Student: A tyrosine sits among hydrophobic and charged side chains on the helical face of our target, a histidine phosphotransferase from Desulfuromonadia.

The target sequence: MDQTKQKRHTVSIDPELMDIVPTFLEYRWQDVASLQDALAHEDPCLIRKIAHNLRGAGKSFGFGAVTGIGMRLERAALTGNWSRISKFIDLLIEYLERVQPVSGR

The starting 74-residue minibinder: SSPSDEEALEALKDEASLEAMERRYVDFPRLYAVVDLVQDLNQKGEEVPETLKKLFLKLLKRAQAAMASGGTEQ

Here is the predicted structure of the unmutated complex.
Amino acid sequence: MDQTKQKRHTVSIDPELMDIVPTFLEYRWQDVASLQDALAHEDPCLIRKIAHNLRGAGKSFGFGAVTGIGMRLERAALTGNWSRISKFIDLLIEYLERVQPVSGR
Amino acid sequence: SSPSDEEALEALKDEASLEAMERRYVDFPRLYAVVDLVQDLNQKGEEVPETLKKLFLKLLKRAQAAMASGGTEQ
């Protein structure tokens, strides 16, 4: 059914990287799981490390939204704002569920 | 050459070598992205797929050729 369909987030990816994008996204889902575990243990240092990696990975592959969410997670972890950390993890989940990589020019 | 390819692929197993490649090839974004993904795979204990190895070698040779002529990627 189409009623659970959300906005798609198209992102233009370098054509030479397209074949490995599914692998890249799979490891971003592993980052989600690691963030959820770090939040449950209230480990802000680990959240910052994962968020820093998200920033780098997003930049390297051209996933600007992943970079932006990583920056926000890093800031929230610095201030110990667990509520915002949780919300940004949810935002990452929603993005990964809806992202539609397309080959760029 | 082929012996050079095997040395390069062997370097993908070594974290210090991968970190050195990231520093050396910071101006080659496709190669940087591939190296970054290999680090993810290694940290998770996953094997590097053959498609990723082939892309790595292609991009590495391109970067090396560009550096020999004083250029950047593309």

How do they meet?

Tutor: Every structure and outcome here is computed from models of the complex, not measured. That tyrosine is the target's Tyr27. Binder helix 3 runs from it across target Ile20 and Phe61, while helix 4 reaches Ile20 and Glu16.

Student: The first round is Leu37Phe + Leu52Trp. Binder Leu37, on helix 3, touches target Ile20, Thr23 and Phe61, and Leu52, on helix 4, touches Ile20. What happens?

Tutor: Predicted affinity is far lower, and the binder cannot be placed reliably. Aromatic rings may be too bulky here, though neither swap can be blamed alone.

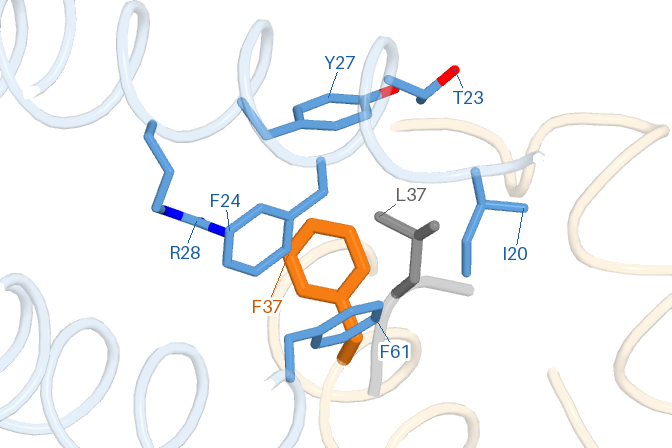
Leu37Phe is shown with the old side chain gray, the new one orange, and target residues including Ile20, Phe24 and Phe61 blue. Throughout, dashed lines are the polar contacts of just the one model drawn; a bond that most other predictions lack is treated as absent in the text.

Student: What about Glu46Pro + Lys58Leu? The binder's loop residue Glu46 rests against target Tyr27, and Lys58 on helix 4 forms a salt bridge with target Glu16.

Tutor: The prediction is about level, so the start remains the current lead. Both contacts disappear, which suggests neither is essential.

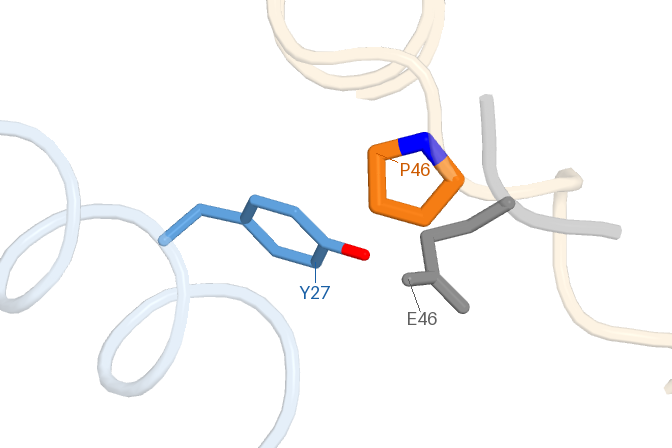
Glu46Pro is shown beside target Tyr27.

Student: And Ala33Gln + Asp40Glu, on helix 3? Ala33 nestles against target Leu17, Ser60 and Phe61, while Asp40 touches target Tyr27 and pairs with Arg28.

Tutor: The calculation strongly disfavors it. No dependable binding geometry emerges, so I can only infer that one or both longer side chains fit poorly.

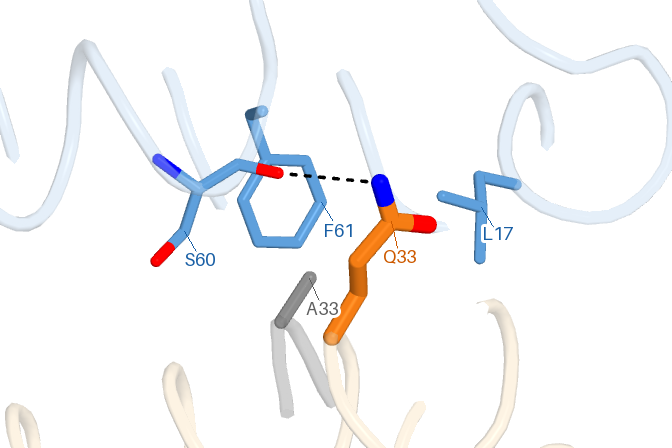
Ala33Gln appears with target Leu17, Ser60 and Phe61.

Student: Asp40Thr + Glu46Lys changes two acids that touch target Tyr27, including the partner of Arg28. How does it fare?

Tutor: It gives a predicted loss, with the binder's placement uncertain. Removing negative charge near the target's arginine could be responsible.

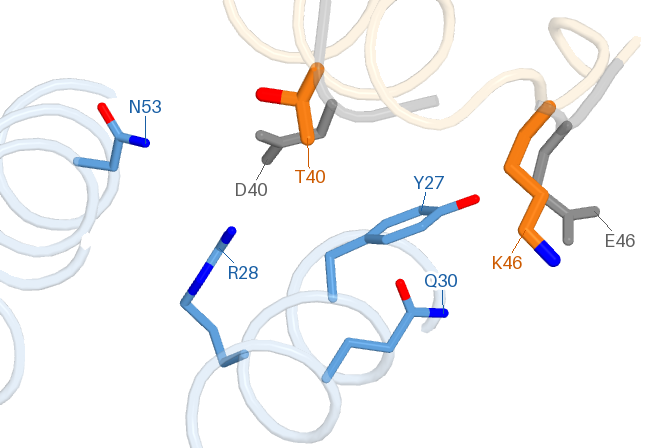
Asp40Thr + Glu46Lys is drawn with target Tyr27, Arg28, Gln30 and Asn53.

Student: Take Lys44Arg + Arg62Ala. Lys44 on helix 3 leans on target Tyr27, and Arg62 on helix 4 pairs with target Glu16.

Tutor: Predicted affinity hardly moves. Arg44 keeps the tyrosine contact, hydrogen-bonds to its backbone and to target Gln30, and pairs with Asp31. However, it sits near the target's positive Arg28, and Glu16 loses its bridges to binder Arg30 and Arg62. These effects may cancel.

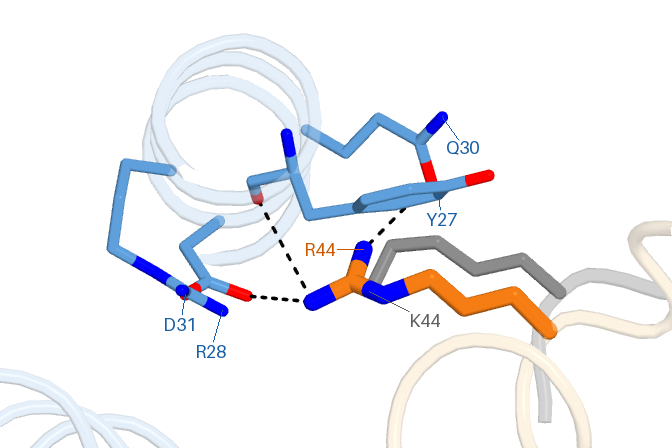
Lys44Arg is shown among target Tyr27, Arg28, Gln30 and Asp31.

Student: What does Leu52Ser do alone, replacing a leucine that lies against target Ile20?

Tutor: It brings a large predicted loss, and the model finds no convincing arrangement. A small, polar serine probably cannot cover that hydrophobic side chain.

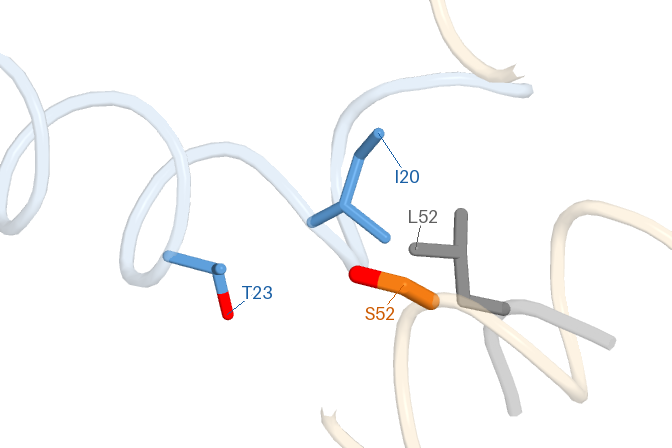
Leu52Ser appears near target Ile20 and Thr23.

Student: How about Glu7Ala + Leu41Ile? Glu7 on helix 1 has no lasting target contact, and Leu41 on helix 3 touches Tyr27.

Tutor: Predicted affinity is much higher, and this becomes the current lead. Ile41 still meets the tyrosine, and Ala7 stays off the interface. Isoleucine branches closer to the backbone and may fit the ring better, but the contacts don't explain the gain or separate the swaps.

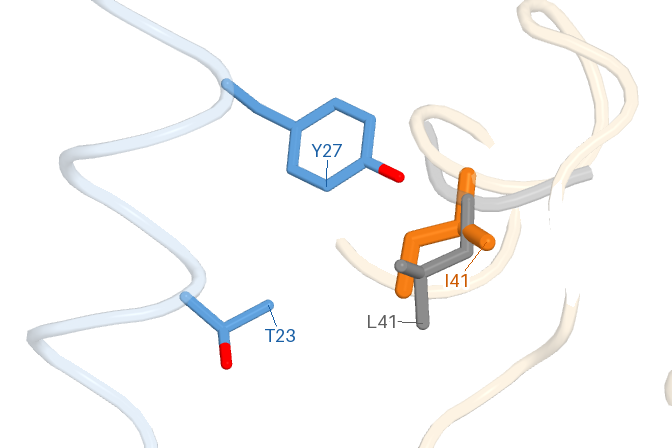
Leu41Ile is drawn with target Thr23 and Tyr27.

Student: And Glu22Lys, on binder helix 2, where the glutamate makes no stable contact with the target?

Tutor: The calculation favors it, so it joins the current lead. Lys22 makes no stable contact either. Elsewhere, binder Lys44 pairs with target Asp31 and nears Arg28, while binder Leu37 leaves Ile20 and Thr23. The effect seems indirect, perhaps through overall charge or helix positioning.

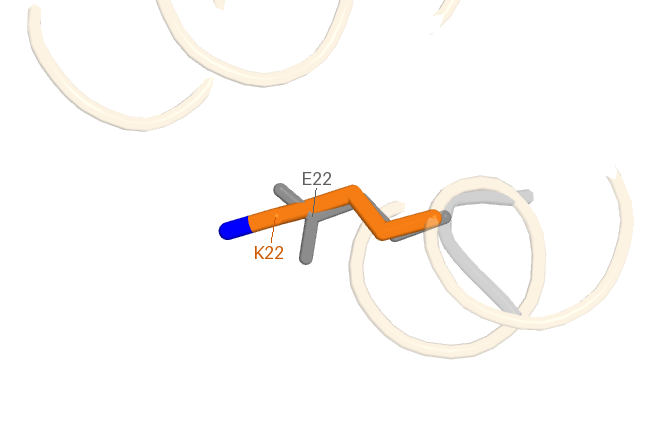
Glu22Lys is shown with no target residue close enough to draw.

Student: What of Ala33Gln + Leu37Val? Ala33 now touches target Ser60 and Phe61, and Leu37 touches Phe24 and Phe61.

Tutor: Predicted affinity falls sharply. Gln33 reaches target Leu17 and hydrogen-bonds to the Ser60 backbone, but Val37 loses Phe24. Crowding at 33, shorter reach at 37, or both could outweigh the new bond.

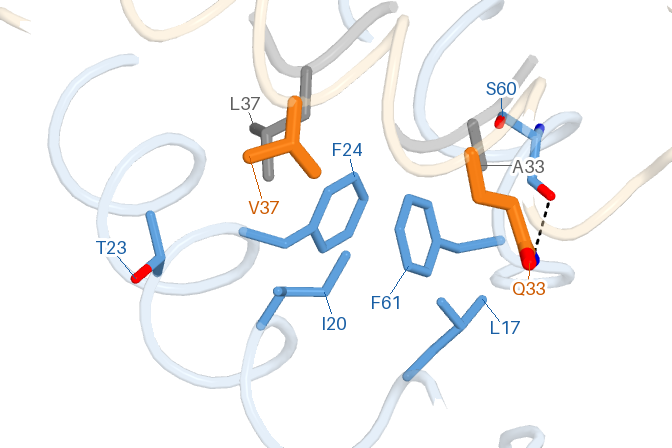
Ala33Gln + Leu37Val appears with target residues including Leu17, Phe24, Ser60 and Phe61.

Student: Consider Glu46Gly + Thr51Asn. Glu46 lies against target Tyr27, and Thr51 on helix 4 only grazes target Ile20.

Tutor: That is a predicted gain, and both swaps enter the current lead. Gly46 hardly reaches the tyrosine, while Asn51 hydrogen-bonds to the side chain and backbone of target Asp19. The amide may anchor helix 4, although a more flexible loop could also contribute.

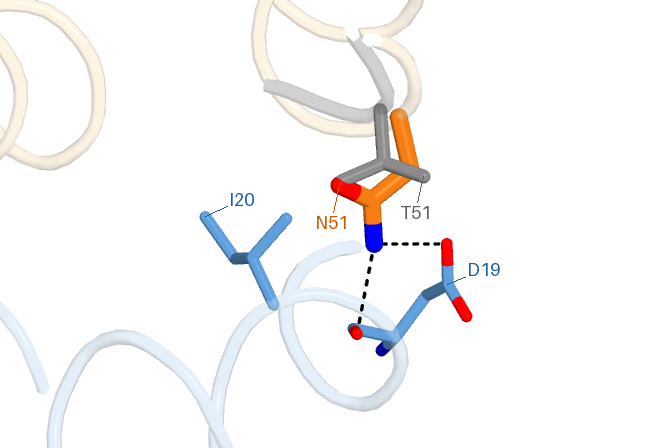
Thr51Asn is shown beside target Asp19 and Ile20.

Student: And Ala33Phe + Leu59Asn? Ala33 sits against target Ser60 and Phe61, and Leu59 on helix 4 brushes target Glu16.

Tutor: The pair is disfavored by the calculation. Phe33 adds contacts with target Leu17, Ile20 and Phe24, and Asn59 hydrogen-bonds to Glu16, yet binder Leu37 loses Phe61. The ring may displace its neighbor, so more contact need not mean a better fit.

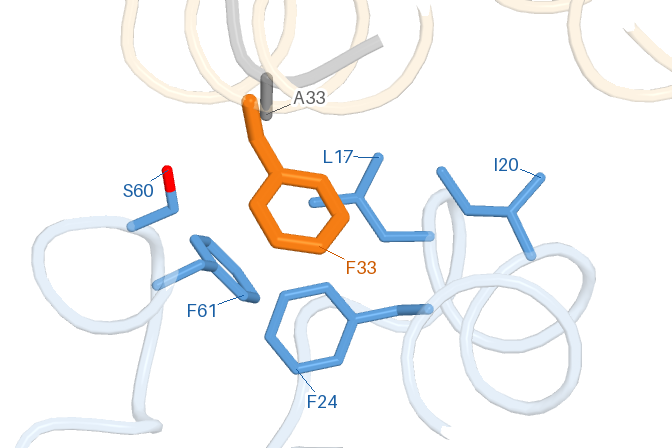
Ala33Phe is drawn among target Leu17, Ile20, Phe24, Ser60 and Phe61.

Student: What about Lys44His + Leu52Val? Lys44 touches target Tyr27 and Gln30 and pairs with Asp31 near Arg28, while Leu52 covers target Ile20.

Tutor: Predicted affinity is essentially unchanged, so the current lead stands. His44 keeps the packing but loses both the salt bridge and the nearby repulsion, possibly an even trade. Val52 still reaches Ile20.

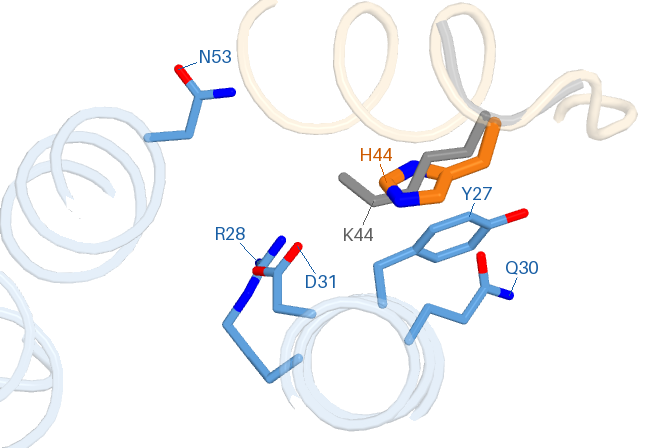
Lys44His appears with target residues including Tyr27, Arg28, Gln30 and Asp31.

Student: How does Ser4Glu + Leu52Ile compare? Ser4 on helix 1 has no regular target partner, and Leu52 has Ile20.

Tutor: The calculation has no real preference, and neither swap is kept. Glu4 stays off the interface, while Ile52 touches target Ile20 and Thr23. Another aliphatic side chain apparently serves about as well.

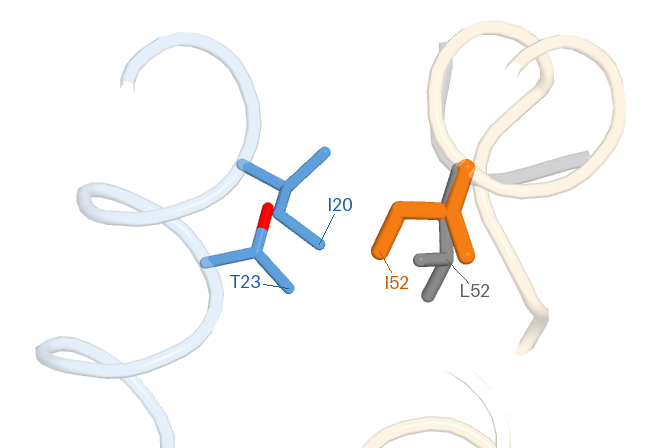
Leu52Ile is shown with target Ile20 and Thr23.

Student: Then Asn51Tyr + Leu59Tyr? Asn51 hydrogen-bonds to target Asp19, and Leu59 skims target Glu16.

Tutor: The predicted loss is large. Tyr51 trades Asp19 for contact with target Ile20 and a hydrogen bond to Thr23. Tyr59 hydrogen-bonds to Glu16, but binder Lys58 loses its bridge there, and binder Leu55 leaves Ile20. Losing the Asp19 bonds or accommodating two rings may unseat helix 4.

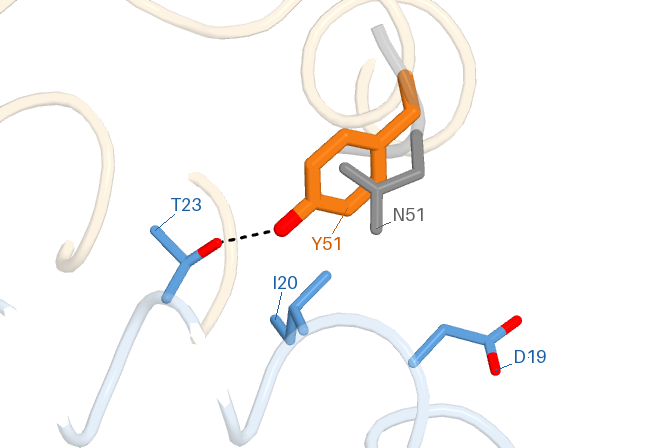
Asn51Tyr is drawn with target Asp19, Ile20 and Thr23.

Student: What happens with Tyr32Phe + Gly71Gln? Tyr32 on helix 3 just reaches target Ser60, and Gly71 on helix 4 has no persistent contact.

Tutor: Predicted affinity stays about the same, and the current lead holds. Phe32 only grazes Ser60 and Gln71 gains no partner, so both positions look peripheral.

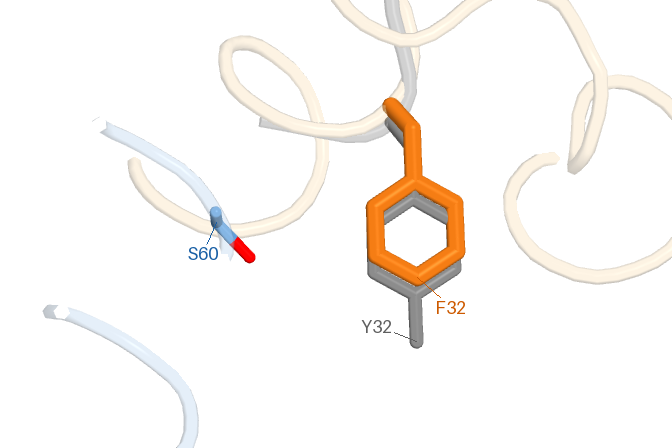
Tyr32Phe appears beside target Ser60.

Student: And Leu52Val by itself, at the contact with target Ile20?

Tutor: It is neutral in the calculation and is not kept. Val52 retains Ile20, while binder Leu37 exchanges target Phe24 for Thr23 and binder Asp36 hydrogen-bonds to Ser60. Small adjustments seem to absorb the shorter side chain.

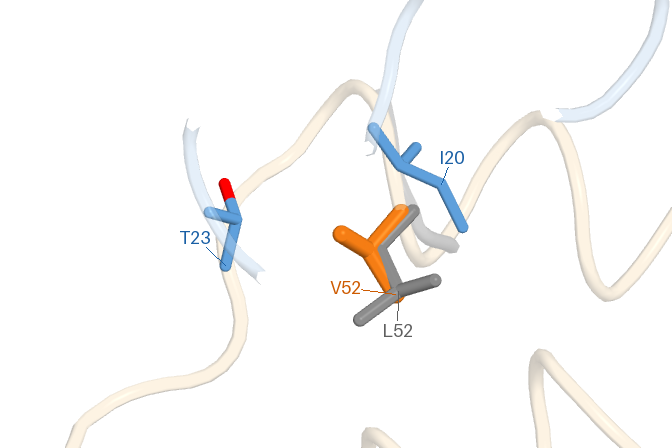
Leu52Val is shown near target Ile20 and Thr23.

Student: Which design comes out best overall?

Tutor: The one carrying Glu7Ala + Glu22Lys + Leu41Ile + Glu46Gly + Thr51Asn. Its interface is confidently modelled, and its predicted affinity is far higher than the start's.

Its sequence: SSPSDEAALEALKDEASLEAMKRRYVDFPRLYAVVDLVQDINQKGGEVPENLKKLFLKLLKRAQAAMASGGTEQ

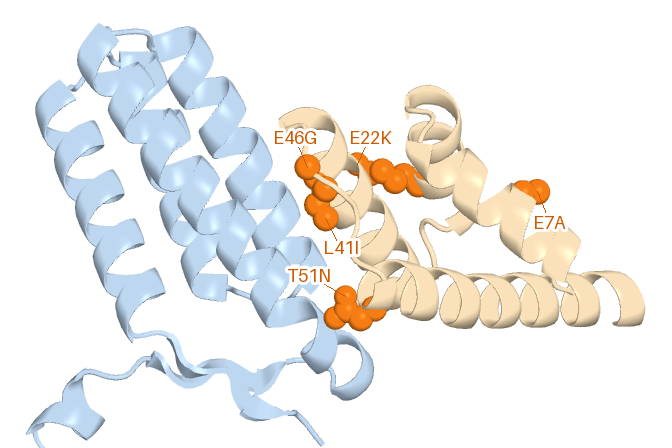
The whole final complex is shown with the target pale blue, the binder pale orange, and side chains that differ from the start as orange spheres.

Student: So what does this target want from a binder?

Tutor: The predictions favor a center of modest aliphatic side chains: binder Ala33 against target Ser60 and Phe61, Leu37 against Phe24 and Phe61, Ile41 against Tyr27, and Leu55 plus leucine, isoleucine or valine at 52 against Ile20.

Around it, they favor polar partners: binder Asn51 for target Asp19, Asp40 for Arg28, and Arg30 for Asp14 and Glu16. Binder Lys44, Lys58 and Arg62 also form salt bridges, but each appears replaceable.

They argue against serine at 52 and, less certainly because those swaps come in pairs, against enlarging Ala33, replacing Leu37 or Asp40, and putting aromatic rings at 51, 52 or 59.